# Fitting a minibinder to a Clostridiaceae UPF0303 protein

A leucine on a target helix, met by three binder side chains, marks the middle of this site. The target is UPF0303 protein FDN13_05185 from Clostridiaceae, and a 63-residue minibinder lies against that helix and a neighboring strand. All structures here are modeled, so every effect on binding is a prediction rather than a measurement.

Target sequence: MEKLEIKLNEIEKQEKELQFDYFSSDSALKIGLIIIEKAKILSKPIAIDITKNSNKLFYYSFDGASPDNYEWIKRKNNVVNRFFRSSLYIGTKLKLINKTIEEKYLISSKEYAPFGGAFPIIIKNTGVVGTITVSGLSQEEDHNLVVESIKEYLKLLQNNKE

Starting binder: MDILERLLEDDDFERFFEILEEVFSDSGNPNPKIYFYDDDGEPVVLNPEELRKLREKYEELRQ

Folding the sequences together gives this model.
Amino acid sequence: MEKLEIKLNEIEKQEKELQFDYFSSDSALKIGLIIIEKAKILSKPIAIDITKNSNKLFYYSFDGASPDNYEWIKRKNNVVNRFFRSSLYIGTKLKLINKTIEEKYLISSKEYAPFGGAFPIIIKNTGVVGTITVSGLSQEEDHNLVVESIKEYLKLLQNNKE
Amino acid sequence: MDILERLLEDDDFERFFEILEEVFSDSGNPNPKIYFYDDDGEPVVLNPEELRKLREKYEELRQ
């Protein structure tokens, strides 16, 4: 229980720290390519979706990735779009209270997958406008791949502002 | 200026371009599986010839 509370606090910090001044098609392309680069090091097939305001900005599926990844992405995105928190945050919260998403929120697991891999696109002073999502690894690995890619993008953006 | 022209001016262009080249060369499929869009919602059309042209523009500007 205490370990899950620590995990929730860590994810909450990620959501506070990994926010954007703006998010454009350029942002999505660069983040998507960074995810591809990191995933190639892992040698595991994934699918990547970046969507803003219900408009797809980036999609890539590695050779060998399951067609089911598209449905996982959709259901993970639904969690972010409903709760404005990462899908791992909601999954960890449900695990902490020992309830399913059906029991706690009275919504269907056929439409909502509270498992790591979808992270909110948060614009400072605006809020959540979309999702950056990976499917194909464990839920923690999917989440971490997205988070580490956002961190790297923001670092590149800061270095180029000189 | 379109998204690829903006990418060409990025300090990290060569890194991103190598990733793009691997996507197209590794697939063996003339229809790439990577989908991305410009800010107006129009799909970006990218093929091996356009990638080669983009590399040539970068080398020219690398002075």
């Amino acid at each position: 229980m205490e370990k899950l509370e620590i995990k929730l606090n860590e994810i909450e910090k990620q959501e506070k720290e990994l926010q954007f001044d703006y998010f454009s098609s350029d942002s999505a392309l660069k983040i998507g390519l960074i995810i591809i680069e990191k995933a190639k090091i892992l040698s595991k097939p994934i699918a990547i979706d970046i969507t803003k305001n219900s408009n797809k900005l980036f999609y890539y599926s590695f050779d060998g990735a399951s067609p089911d990844n598209y449905e996982w992405i959709k259901r993970k995105n639904n969690v972010v779009n409903r709760f404005f928190r990462s899908s791992l945050y909601i999954g960890t919260k449900l695990k902490l209270i020992n309830k399913t998403i059906e029991e706690k929120y009275l919504i269907s697991s056929k439409e909502y997958a509270p498992f790591g891999g979808a992270f909110p696109i948060i614009i400072k002073n605006t809020g959540v406008v979309g999702t950056i999502t990976v499917s194909g690894l464990s839920q923690e690995e999917d989440h971490n791949l997205v988070v580490e890619s956002i961190k790297e993008y923001l670092k590149l953006l800061q270095n180029n502002k000189e | 200026m379109d998204i690829l022209e903006r990418l060409l001016e990025d300090d990290d262009f060569e890194r991103f371009f190598e990733i793009l080249e691997e996507v197209f060369s590794d697939s063996g499929n003339p229809n790439p599986k990577i989908y991305f869009y410009d800010d107006d919602g129009e799909p970006v059309v990218l093929n091996p010839e356009e990638l080669r042209k983009l590399r040539e523009k970068y080398e020219e500007l690398r002075q």

That leucine is the target's L33. Each round makes one substitution in the working design, the best binder so far.

Round 1. The predicted binding change for R6N is a decrease. In the binder's first helix, R6 rests against the target's D26 and forms a salt bridge with it. Asparagine is shorter and neutral, and only grazes the target's D26 and K30. The lost charge pair probably explains the drop.

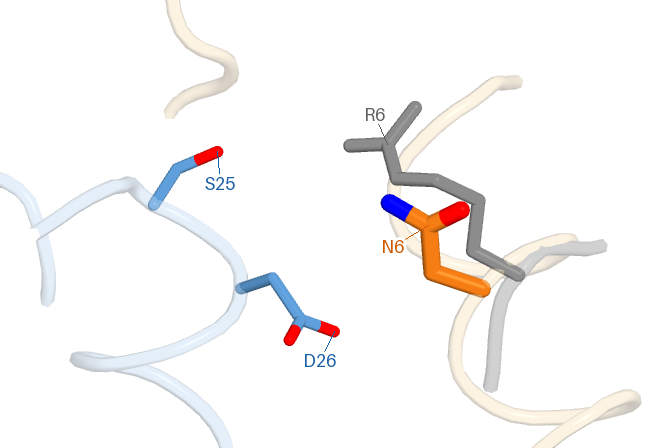
R6N near target S25 and D26, with the old side chain gray, the new one orange and target residues blue. The close-ups each come from a single predicted structure, whose polar contacts are dashed; a bond that most other predictions lack is treated as absent in the text.

Round 2. D10M looks likely to hurt binding badly. The binder's loop residue D10 lies against the target's K30 in a salt bridge. Methionine cannot pair with that charge, which may be the problem, though the variant has no reliable modeled placement to inspect.

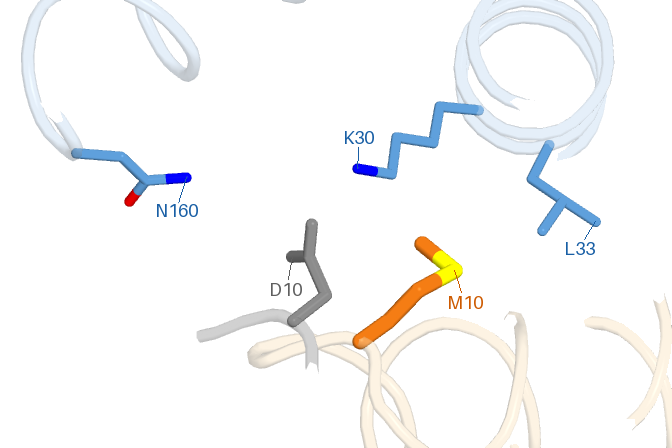
D10M with target K30, L33 and N160.

Round 3. As a variant of the working design, D38E is expected to bind about equally well. Both acids only brush the target's S25 from this position on the binder's strand, so the extra length seems to matter little. D38 stays.

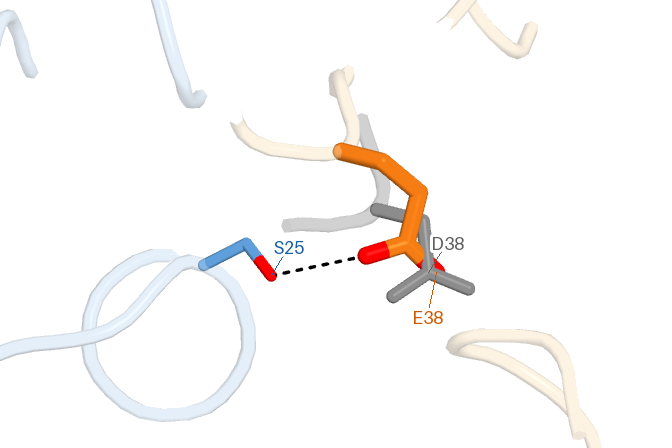
D38E beside target S25.

Round 4. Predicted binding after F16W is about the same. F16, in the binder's second helix, sits against the target's K30, L33 and I34. Tryptophan keeps these contacts and reaches the target's L156, so a larger ring appears to fit without paying off. F16 stays.

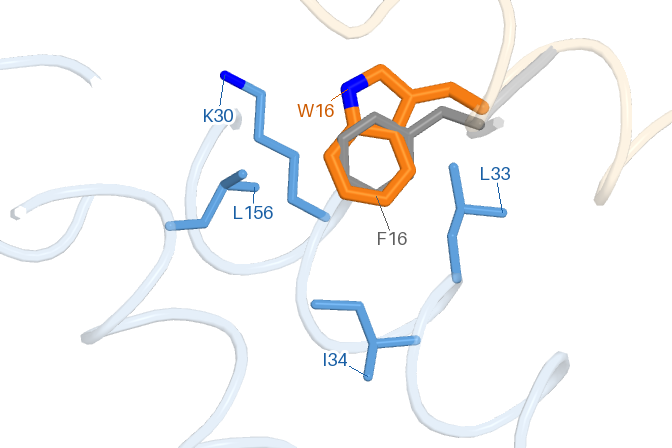
F16W among target K30, L33, I34 and L156.

Round 5. Against the working design, I3K sharply lowers predicted affinity. I3, in the binder's first helix, nestles against the target's S25, D26 and L29. Lysine keeps only a glancing contact with that aspartate and forms no salt bridge. Nonpolar packing seems more useful here than an opposite charge.

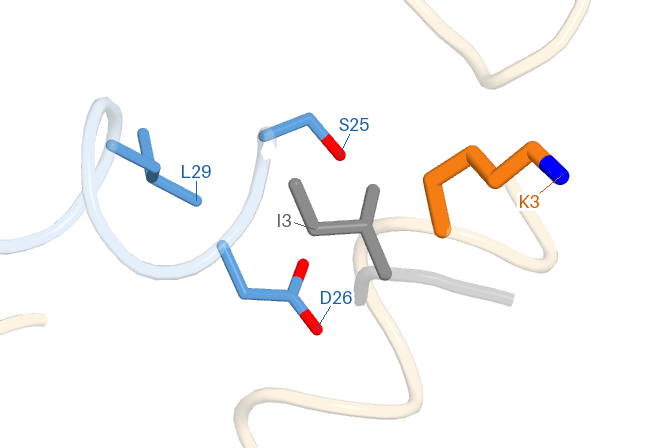
I3K with target S25, D26 and L29.

Round 6. The computed change for R15Y is close to none. R15, in the binder's second helix, forms salt bridges with the target's E37 and E152. Tyrosine instead hydrogen-bonds to E152 and leans on the target's L156, apparently an even trade. R15 stays.

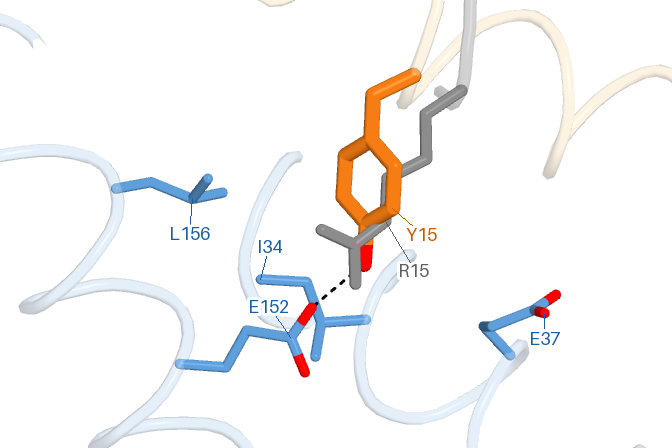
R15Y with target I34, E37, E152 and L156.

Round 7. I19L seems neutral for modeled binding. Both side chains reach from the binder's second helix to the target's L33, I36 and E37. With size and nonpolar character preserved, the branching appears unimportant, and I19 is kept.

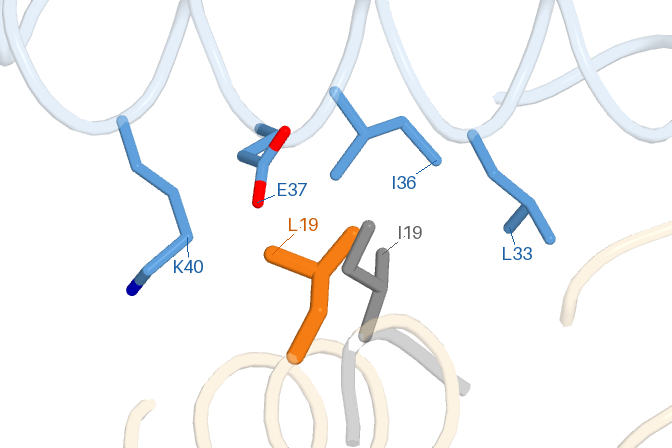
I19L against target L33, I36, E37 and K40.

Round 8. The L20Q variant is predicted to be a much weaker binder. The binder's L20 touches the target's L33, and with glutamine the complex cannot be modeled with confidence. A polar amide may suit this greasy patch poorly, or it may unsettle the binder's own core.

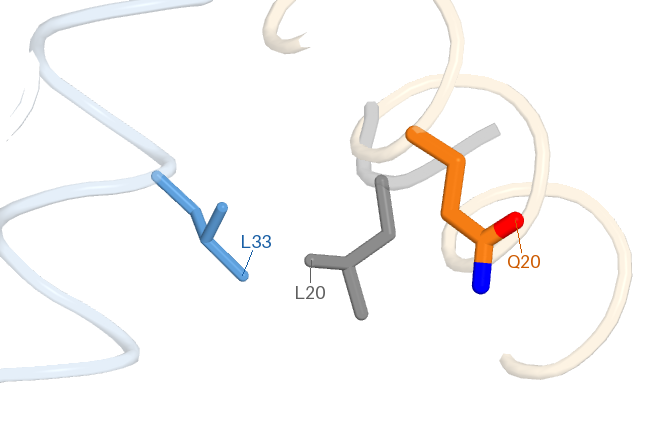
L20Q near target L33, with the variant laid onto the earlier design's pose.

Round 9. Expected binding after I19K is far weaker. Lysine replaces the isoleucine covering the target's L33, I36 and E37, and no dependable arrangement emerges. Since leucine is tolerated, the likely trouble is a charge on a largely nonpolar surface, even with a glutamate nearby.

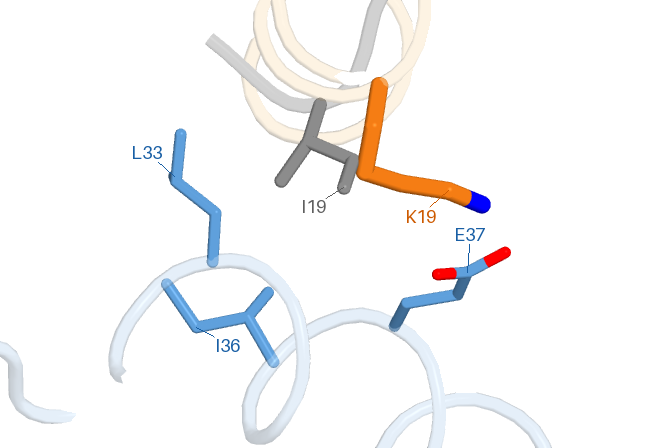
I19K with target L33, I36 and E37.

Round 10. Relative to the working design, D39F lowers computed affinity. The binder's loop residue D39 hydrogen-bonds to the target's S25 through both side chain and backbone, while phenylalanine hardly reaches that serine. Losing these bonds seems to outweigh any relief from removing a negative charge near the target's D26.

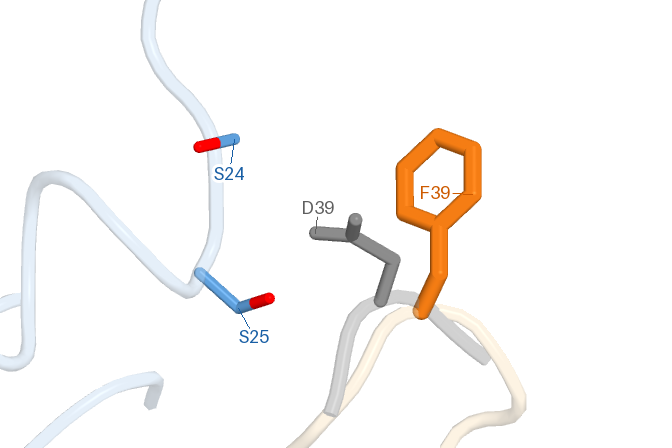
D39F beside target S24 and S25.

Round 11. For R15A, the predicted change is a loss of binding. Alanine gives up the salt bridges to the target's E37 and E152 and makes no lasting contact in return. Unlike tyrosine, it is probably too small to offer an alternative.

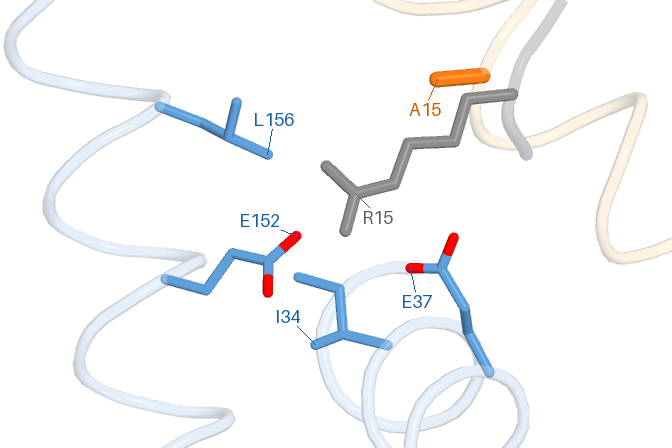
R15A with target I34, E37, E152 and L156.

Round 12. F36I appears to help binding in the model. On the binder's strand, F36 contacts the target's L29 and F58, while isoleucine keeps only L29. Elsewhere, the binder's L7 gains contact with the target's K30 and its D38 hydrogen-bonds to the target's S25, though a salt bridge to the target's K40 disappears. The contacts alone do not explain the gain, but a smaller, beta-branched residue may suit the strand and let the binder settle better. F36I joins the working design.

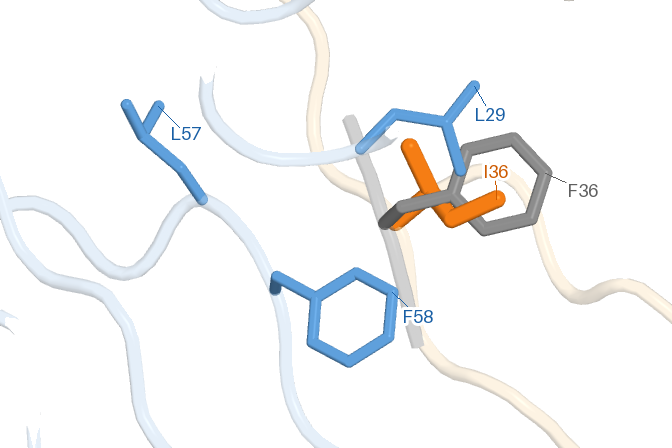
F36I with target L29, L57 and F58.

Round 13. R15Y, now on the F36I background, is expected to bind about as well as the working design. Tyrosine replaces the salt bridges with hydrogen bonds to the target's E37 and E152, and rests against its E37 and L156. The trade again looks even, and R15 remains.

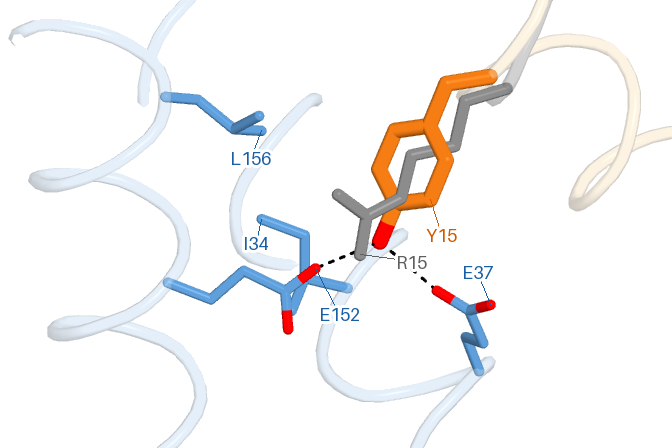
R15Y on the F36I background, with target I34, E37, E152 and L156.

Round 14. Modeled binding after R15F is essentially unchanged. Phenylalanine forms neither salt bridges nor side-chain hydrogen bonds, but lies against the target's I34, E37 and L156. Taken with tyrosine and alanine, this suggests that the position needs a side chain large enough to reach the target, by charge pairing or by packing. R15 stays.

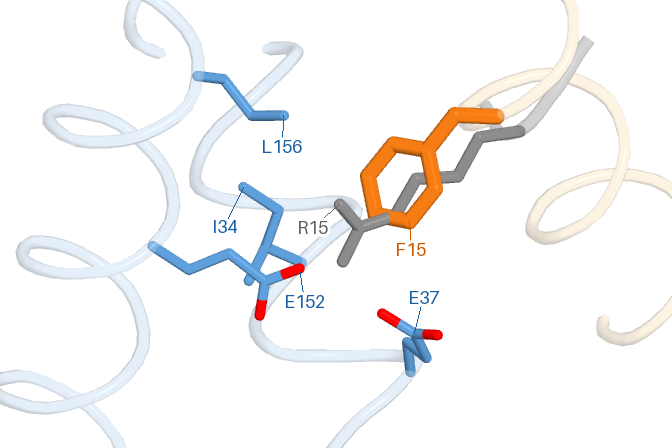
R15F with target I34, E37, E152 and L156.

Round 15. With the working design as baseline, F16E greatly reduces predicted affinity. The binder loses the ring that covers the target's K30, L33 and I34, and the model finds no convincing fit. Placing a carboxylate against the two nonpolar residues presumably costs more than the lysine could repay.

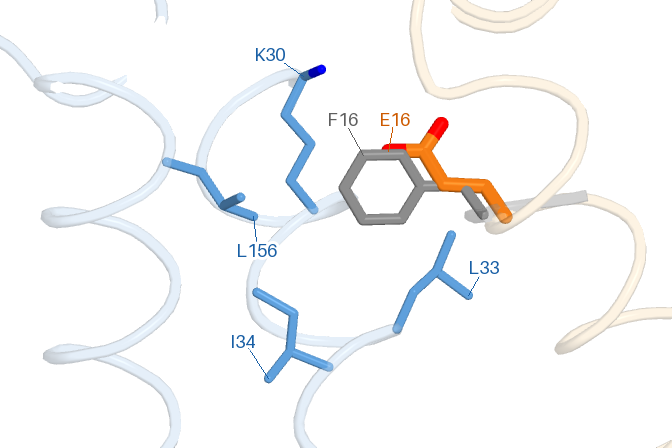
F16E among target K30, L33, I34 and L156.

Round 16. The predicted binding change for Y37W is an increase. The binder's Y37 contacts the target's K56 and L57, pairing with L57 through a backbone hydrogen bond. Tryptophan keeps all this and extends to the target's F58 and Y59, while the binder's D39 gains a backbone hydrogen bond to the target's S25. The broader ring plausibly covers the target's strand better. Y37W is carried forward.

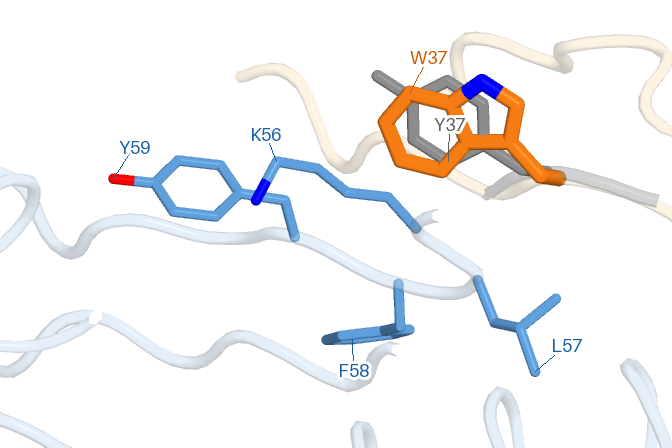
Y37W along target K56, L57, F58 and Y59.

Round 17. F16Y seems to leave computed binding where it is. Tyrosine meets the target's K30, L33 and I34 just as phenylalanine does, and its hydroxyl adds no hydrogen bond to the target. The aromatic ring appears to be what counts, and F16 stays.

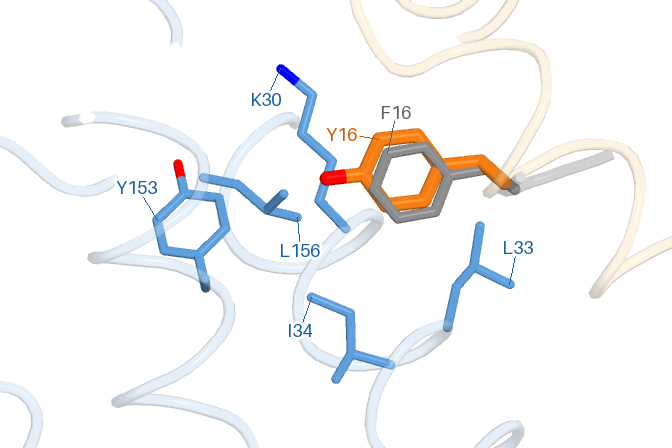
F16Y with target K30, L33, I34, Y153 and L156.

The best design overall is F36I+Y37W. It is predicted to bind far better than the starting binder, and its interface is modeled with confidence.

Final binder: MDILERLLEDDDFERFFEILEEVFSDSGNPNPKIYIWDDDGEPVVLNPEELRKLREKYEELRQ

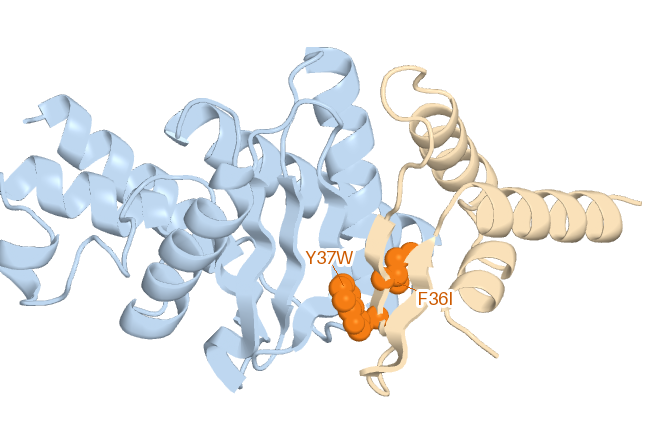
The whole final complex, with the target pale blue, the binder pale orange and the side chains that differ from the start as orange spheres.

So what does this target want? The predictions favor nonpolar cover around its L29 and L33: isoleucine at binder position 3, an aromatic ring at 16, isoleucine or leucine at 19, and leucine at 20. Along the strand, where the binder's Y35 and W37 make backbone bonds to the target's Y59 and L57, they favor a compact isoleucine at binder position 36 and a broad tryptophan at 37.

Around that center, the models prefer to keep the binder's R6 paired with the target's D26, its D10 with the target's K30, and its D39 with the target's S25. Binder position 15 accepts arginine, tyrosine or phenylalanine, and 38 accepts either acid. The changes they disfavor are shrinking position 15 to alanine, swapping those polar partners for side chains that cannot make the same bonds, and putting charged or strongly polar residues into the nonpolar center, even when an opposite charge sits close by.